# Side-chain chemistry of a minibinder against a Helicobacter Abi-like protein

A surface rich in charged side chains poses a difficult problem for a binder. Water already solvates such groups well, so each one that is buried needs a suitable partner in exchange. This site on the Abi-like protein from Helicobacter mixed lysines and arginines with acidic residues and tyrosines, spread over helices and loops.

Target sequence: MLDFSALSLQETQRLFSKERVASYESPKQHFDNLALIGAISQNLGISEILLRNKIDSIMSGNMPNLLWLERLPSELQSHIDKSLSKHKIISTQSLGFWLKVIDAHKIHSKLFSYDFLENLNFKKYYERNANRFKNGVRLRRYHKASLLLHLLRNLRNRAFHFENLYKLNEDNKPRLMASIKSEKNSLAVINLQTDKIEVLLEDLIGEFYKEAENT

Starting design, a helical minibinder of 69 residues: MEELLKKIEKQAEIQDNNELEDAVDDLQNELKAAGKGSPEDFKTAGRLVNAPGKENYDKMIAIVKKAMS

Predicted complex (target, then binder):
């Protein structure tokens, strides 16, 4: 394995581009970001696989006499190669596809235990998070579920494109974030601090590991 | 309260999960404000709304009706 720690700033910029390196506080942080992506990759994979299998389980229970893939809204049907087996179709879809399935069938809360969502305080993932829309209305359980799922998708996308997970927005909040709008178009935004990424993934895996809630 | 119960029964039948969750939460808030029901029953009803299946929704409705009486 090559040791990049001995490179000058100029050599690092030549090899990894000036623009890429400049997005970090230091060349060391650029390599720390790649190490972080490596460290979370297994849990990202586990969370995605467990999520889509749990969606399949829930949808199969909702439509026990039908193949639920054949009853998707027309927008989602275009993402499906019907020449493939069910297993192959499920294993090849993006997180974006799965979020649309969840939205179309309104199964957000069913992916999580009641107690986890009810007791979830988003300050767990970033101290300045609130548990409300901007208009002051409290987040319901399905709003919290939707925010968690969008966080997973956004985290996964940034990690697998080797983007900067330490990046801050202009308002000095983590770039890793998710947002939803209420029925009244009020916004809720949840940020994910970099040192809370593993906490989020452990929470999601723990919830997706569980079977759907019973009494 | 009676309008929300009617909405709950309708949404449970058509399995509109987000609307059902909203209606159950709203009715529980009205029950709490009236000093009716118990925290344990509210948690049980909430778990049943999260759970898949019409059987679980029927159990949830029974709990809510008991609290209204």
């Amino acid at each position: 394995m090559l040791d990049f720690s001995a490179l000058s700033l100029q050599e690092t910029q030549r090899l990894f581009s000036k623009e890429r390196v400049a997005s970090y506080e230091s060349p060391k942080q650029h390599f720390d970001n790649l190490a972080l992506i490596g460290a979370i990759s297994q849990n990202l994979g586990i969370s995605e696989i467990l999520l889509r299998n749990k969606i399949d389980s829930i949808m199969s229970g909702n439509m026990p006499n039908l193949l639920w893939l054949e009853r998707l809204p027309s927008e989602l049907q275009s993402h499906i190669d019907k020449s493939l087996s069910k297993h192959k179709i499920i294993s090849t879809q993006s997180l974006g596809f799965w979020l649309k399935v969840i939205d179309a069938h309104k199964i957000h809360s069913k992916l999580f235990s009641y107690d986890f969502l009810e007791n979830l305080n988003f300050k767990k993932y970033y101290e300045r998070n609130a548990n409300r829309f901007k208009n002051g209305v409290r987040l319901r359980r399905y709003h919290k579920a939707s925010l968690l799922l969008h966080l997973l998708r956004n985290l996964r996308n940034r990690a697998f494109h080797f983007e900067n997970l330490y990046k801050l927005n202009e308002d000095n909040k983590p770039r890793l974030m998710a947002s939803i709008k209420s029925e009244k178009n009020s916004l809720a935004v949840i940020n994910l601090q970099t040192d809370k990424i593993e906490v989020l993934l452990e929470d999601l895996i723990g919830e997706f590991y569980k079977e759907a809630e019973n009494t | 309260m009676e309008e929300l119960l009617k909405k709950i029964e309708k949404q449970a039948e058509i399995q509109d999960n987000n609307e059902l969750e909203d209606a159950v939460d709203d009715l529980q808030n009205e029950l709490k404000a009236a000093g009716k029901g118990s925290p344990e029953d509210f948690k049980t009803a909430g778990r049943l709304v999260n759970a898949p299946g019409k059987e679980n929704y029927d159990k949830m409705i029974a709990i809510v009706k008991k609290a209204m009486s």

All structures and effects on binding were computed with a model, and none was measured. Each mutant was made from, and compared with, the best design up to that point, called the reference.

## G46D

The G46D mutant came out behind the starting design in the prediction. Binder Gly46, in helix 3, had only grazed target Tyr114. Aspartate added bulk and charge where there may have been little room, but the mutant could not be placed reliably on the target, so its contacts were unknown.

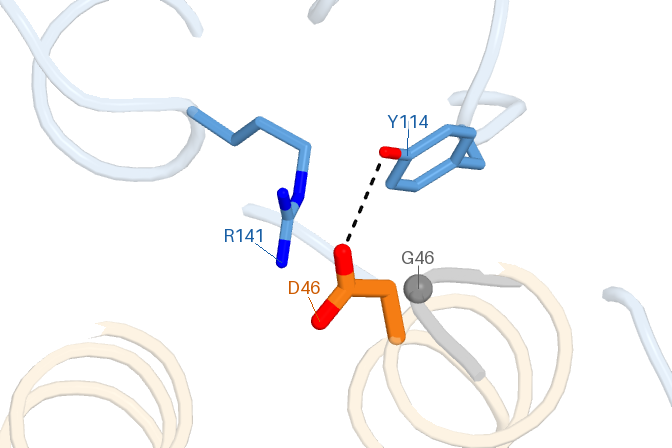
G46D near target Tyr114 and Arg141, with the old side chain in gray, the new one in orange and target residues in blue. Here and below, any dashes link polar atoms that lie close in one sampled model; only those that persist from model to model count as bonds in the text.

## E21S

Substituting E21S in helix 2 put the design behind in the prediction. Binder Glu21 had hydrogen-bonded to target Ser109 and to the backbone of Arg141 and Tyr142, rested against the latter residues, and formed a salt bridge with Arg141. No dependable binding mode emerged with serine, which was probably too short to span these partners and lacked the complementary charge.

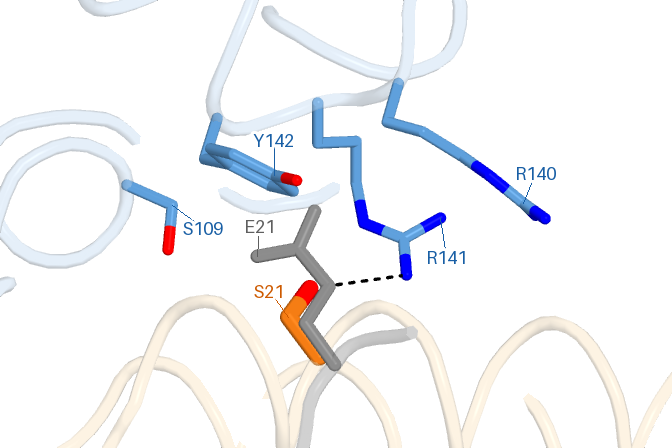
E21S with target Ser109, Arg140, Arg141 and Tyr142.

## E21D and G46R

Together, E21D and G46R fell behind the reference in the prediction, and the geometry of the complex was uncertain. Aspartate kept the charge of binder Glu21 but shortened its reach by a methylene group, while arginine put a long chain at the glycine position beside target Tyr114. Either could have been responsible.

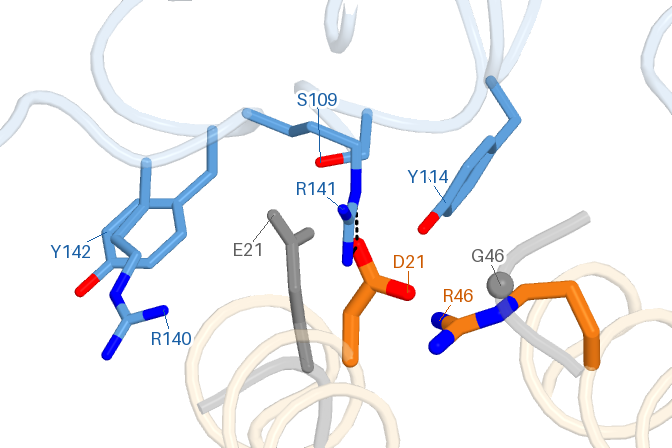
E21D and G46R with target Ser109, Tyr114, Arg140, Arg141 and Tyr142.

## E21K and D26E

The prediction placed the mutant carrying E21K and D26E far behind, without a trustworthy arrangement on the target. Lysine reversed the charge facing target Arg141, which would be expected to turn attraction into repulsion. Binder Asp26, also in helix 2, had paired with target Arg140, and glutamate lengthened that side chain while keeping it acidic.

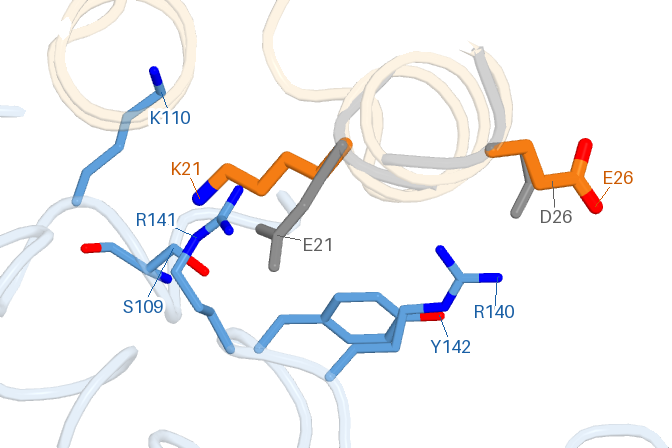
E21K and D26E laid onto the reference pose, with target Ser109, Lys110, Arg140, Arg141 and Tyr142.

## N18L and R47E

With N18L in helix 2 and R47E in helix 3, the design came out behind in the prediction. Binder Asn18 had lain against target Lys106 and Tyr142. Binder Arg47 had leaned on target Tyr114 and formed salt bridges with Asp115 and Glu213, acids that would plausibly repel a glutamate. The new contacts were unresolved, and the leucine's share could not be separated.

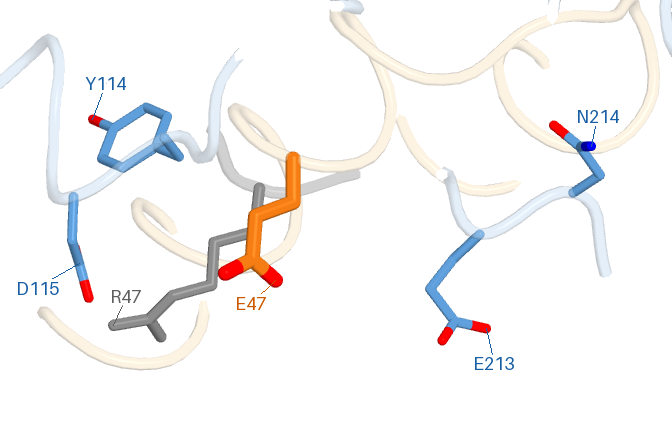
R47E with target Tyr114, Asp115, Glu213 and Asn214.

## E21L and D25E

Combining E21L with D25E left the mutant far behind in the prediction. The leucine side chain could supply neither the charge nor the hydrogen bonds of binder Glu21. One helical turn away, Asp25 had formed salt bridges with target Arg140 and Arg141, and a longer acid may have fitted them poorly. The modelled complex was too uncertain to distinguish these effects.

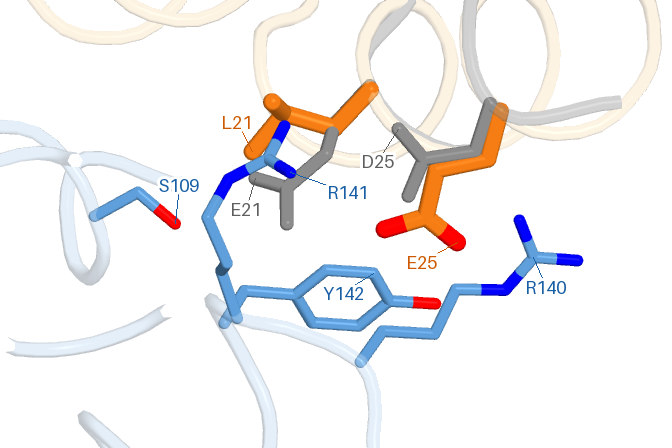
E21L and D25E superimposed on the reference pose, with target Ser109, Arg140, Arg141 and Tyr142.

## D26E

On its own, D26E came out about level in the prediction and was not retained. Binder Glu26 lost the salt bridge to target Arg140 and found no steady partner. Elsewhere, binder Asn50 lost its hydrogen bonds to the backbone of target Ser109 and Phe112 and its packing against Tyr114, while binder Ala51, Pro52 and Gly53 gained contacts with target Glu213, Ile58 and Asn62, respectively. This tolerance suggested that E21K had caused most of the earlier double mutant's loss.

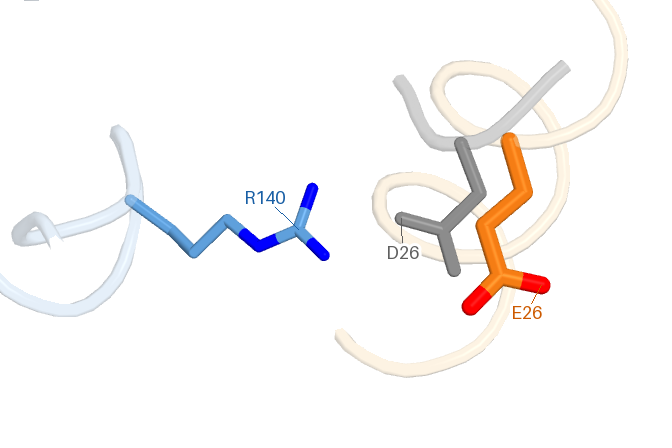
D26E beside target Arg140.

## D25L

D25L dropped the design far behind in the prediction. It removed the carboxylate with which binder Asp25 had engaged target Arg140 and Arg141, and no convincing pose remained. Because the substitution stood alone, it gave direct reason to infer that this basic patch favored an acid over a hydrocarbon at position 25.

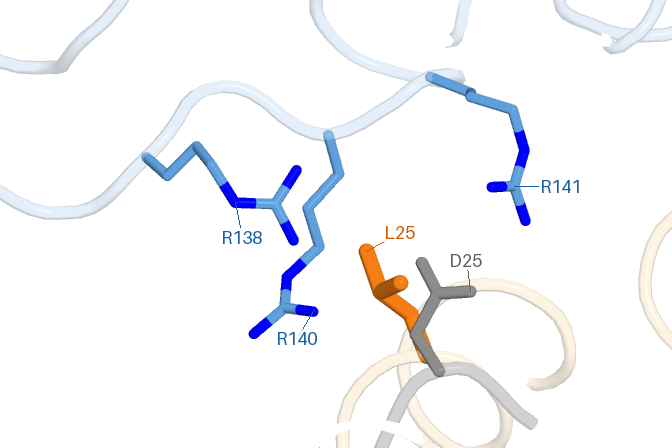
D25L with target Arg138, Arg140 and Arg141.

## K54I

The K54I mutant came out ahead in the prediction and became the reference. Neither lysine nor isoleucine at this position in binder helix 4 made a steady contact with the target, so the contacts did not explain the gain.

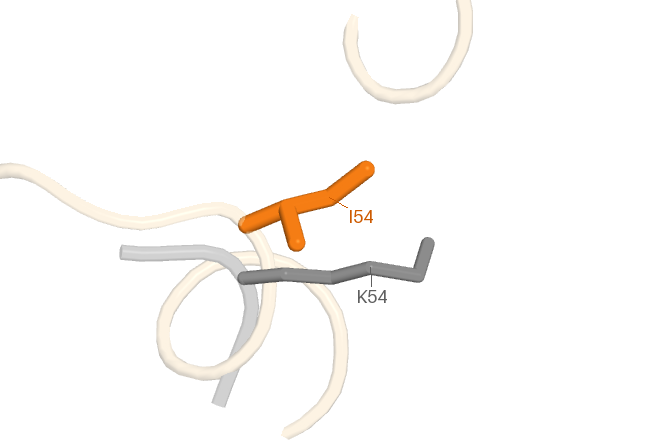
K54I, with no target residue close enough to be drawn.

## N56G

Added to the K54I reference, N56G landed behind in the prediction. Binder Asn56, in helix 4, had brushed target Asn214, and glycine made a similarly faint contact with Thr215. So small a difference explained little, although glycine's flexibility may have destabilized the helix.

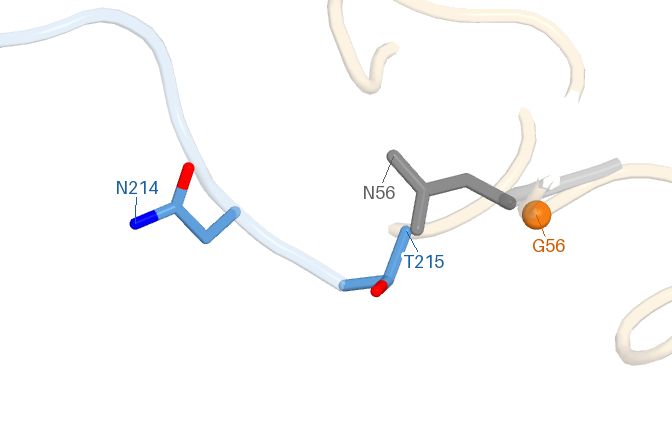
N56G near target Asn214 and Thr215.

## E21Q and A51Q

The pair E21Q and A51Q came out far behind in the prediction, with no well-defined placement. Glutamine nearly preserved the shape of binder Glu21 but removed the charge facing target Arg141. Binder Ala51, in helix 3, had hydrogen-bonded through its backbone to target Lys110 and sat against Glu213. Lost charge at one position, crowding at the other, or both could have accounted for the result.

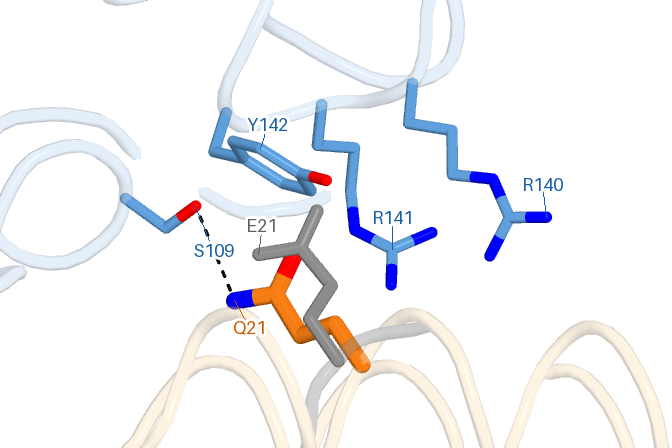
E21Q with target Ser109, Arg140, Arg141 and Tyr142.

## E21L and L48T

When E21L was paired with L48T, the prediction put the mutant far behind and left its orientation unsettled. Binder Leu48 had only skimmed target Thr215, so the loss of Glu21's polar network seemed the likelier cause. However, the β-branched threonine might also have weakened helix 3.

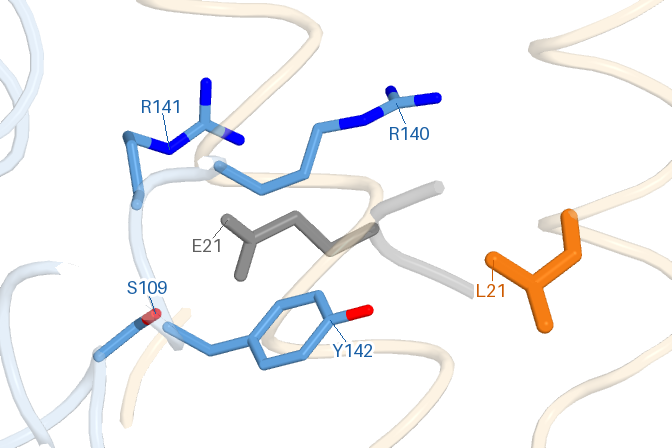
E21L laid onto the reference pose, with target Ser109, Arg140, Arg141 and Tyr142.

## D22V

D22V moved the design ahead in the prediction and joined K54I in the reference. Binder Asp22, in helix 2, had formed a salt bridge with target Arg140 and had both hydrogen-bonded to and rested on Tyr142. Valine gave up the polar interactions and packed against the same residues. A tyrosine ring and an arginine's aliphatic stem offer nonpolar surface, which valine may have covered without the cost of stripping water from a carboxylate.

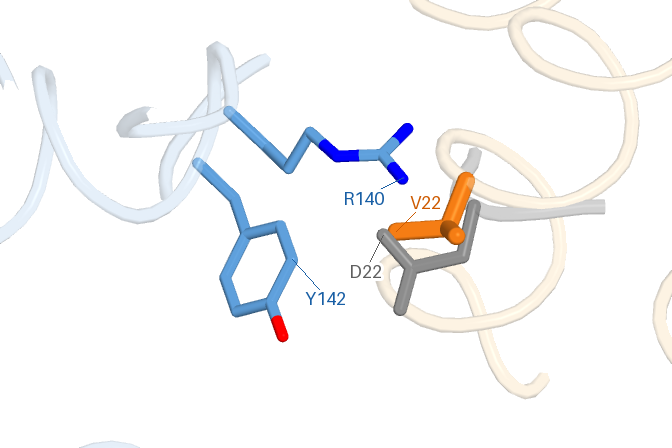
D22V with target Arg140 and Tyr142.

## N50Y and N56H

The mutant with N50Y and N56H trailed the new reference in the prediction. Binder Asn50, in helix 3, had nestled against target Ser109 and Tyr114, hydrogen-bonding to the backbone of Phe112 and, through its own backbone, to Lys110. Tyrosine lost those bonds, although it reached target Ser113, Leu117, Arg141 and Glu213 as well and hydrogen-bonded to Arg141. Binder His56 lay against target Thr215.

Helix 2 was also affected. Binder Asn18 gained a hydrogen bond to target His108, but binder Asn17 lost contacts with target His105 and Lys110, and binder Glu21 lost its bond to target Ser109. The broader packing may have displaced better polar contacts, though neither substitution was tested alone.

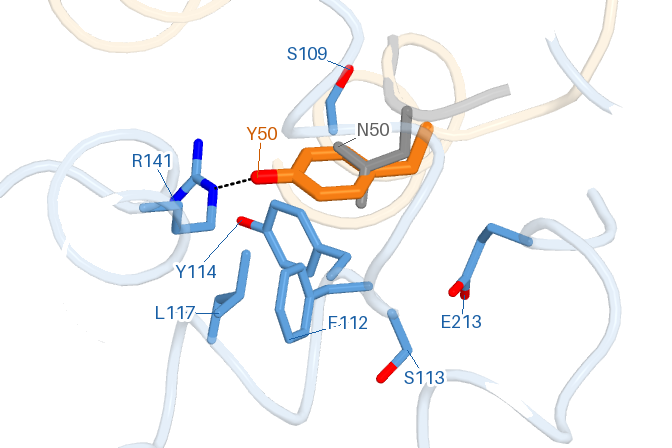
N50Y among target Ser109, Phe112, Ser113, Tyr114, Leu117, Arg141 and Glu213.

## N56G revisited

Tried on the reference that now included D22V, N56G came out far behind in the prediction. Binder Asn56 had again made only glancing contact with target Asn214, but this time the mutant could not be positioned reliably. Both results were consistent with glycine loosening helix 4, although the contacts did not explain why this loss was larger.

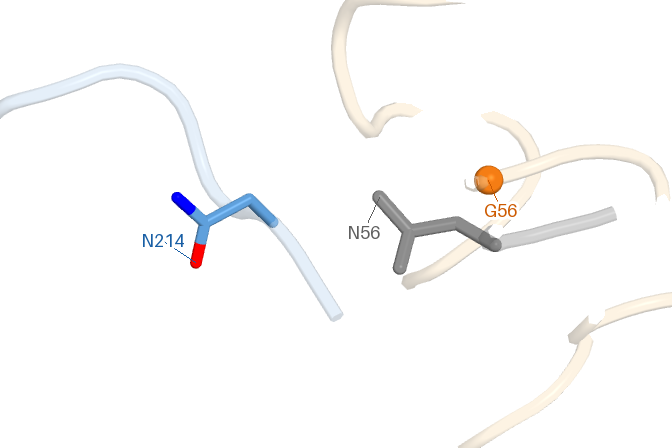
N56G near target Asn214.

## V22W and N50V

V22W and N50V together sent the design far behind in the prediction, and no credible pose emerged. Tryptophan may have been too large for the space that binder Val22 occupied against target Arg140 and Tyr142. Valine at binder position 50 had no side-chain amide to offer the backbone of target Phe112. Their individual effects remained unknown.

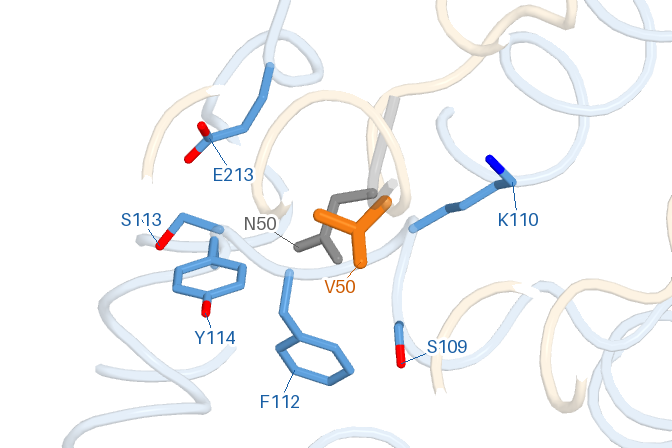
N50V with target Ser109, Lys110, Phe112, Ser113, Tyr114 and Glu213.

## R47K and P52H

The mutant combining R47K and P52H came out far ahead in the prediction, and both substitutions were kept. Binder Lys47 preserved arginine's packing against target Tyr114 and its salt bridge with Asp115. In the loop after helix 3, binder Pro52 had lightly touched target Ile58, Lys110 and Ala212, whereas histidine settled against Ile107 and Lys110.

Binder Asn18 and Asn50 gained hydrogen bonds to target His108 and Arg141, respectively. Meanwhile, binder Asn17 lost its contacts with target His105 and Lys110, and binder Val49 lost its backbone bond to that lysine. Closer loop packing was a plausible source of the gain, but neither substitution could be credited alone.

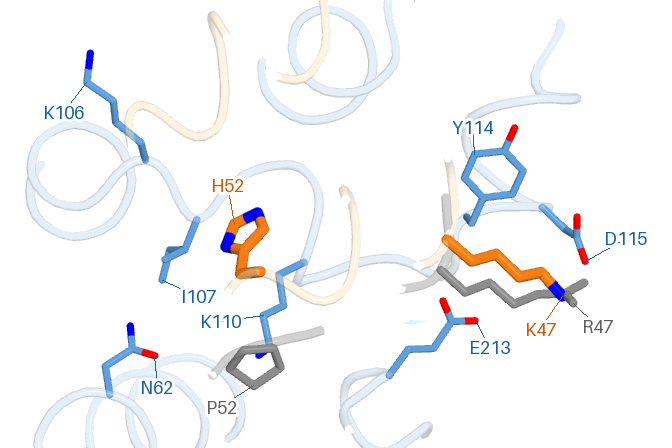
R47K and P52H with target residues including Ile107, Lys110, Tyr114 and Asp115.

## The resulting design

The best design overall carried D22V, R47K, P52H and K54I. It came out far ahead of the start in the prediction, and its interface was modelled with confidence.

Final sequence: MEELLKKIEKQAEIQDNNELEVAVDDLQNELKAAGKGSPEDFKTAGKLVNAHGIENYDKMIAIVKKAMS

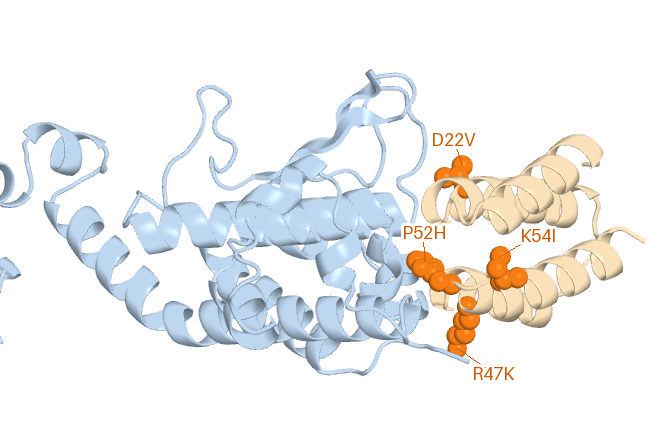
The whole final complex, with the target in pale blue, the binder in pale orange and side chains that differ from the start as orange spheres.

## What the target wanted from a binder

Along binder helix 2, the predictions favored glutamate at position 21, bonded to target Ser109 and the backbone of Arg141 and Tyr142, and aspartate at 25, paired in the final complex with target Arg138 and Arg140. Between them, position 22 did better with a compact, nonpolar valine against target Arg140 and Tyr142. Position 26 tolerated either acid.

Along helix 3 and the following loop, the favored design presented lysines at 43 and 47 to target Tyr114 and Asp115. It kept a small hydrogen-bonding asparagine at 50 and alanine at 51, and placed histidine at 52 against target Ile107 and Lys110. In helix 4, isoleucine was preferred to lysine at 54 for no evident interfacial reason.

The predictions argued against replacing binder Glu21, and against leucine at 25, aspartate at 46 or glycine at 56. Less certainly, because the evidence came from double mutants, they also disfavored tryptophan at 22, arginine at 46, an acid at 47, and tyrosine or valine at 50.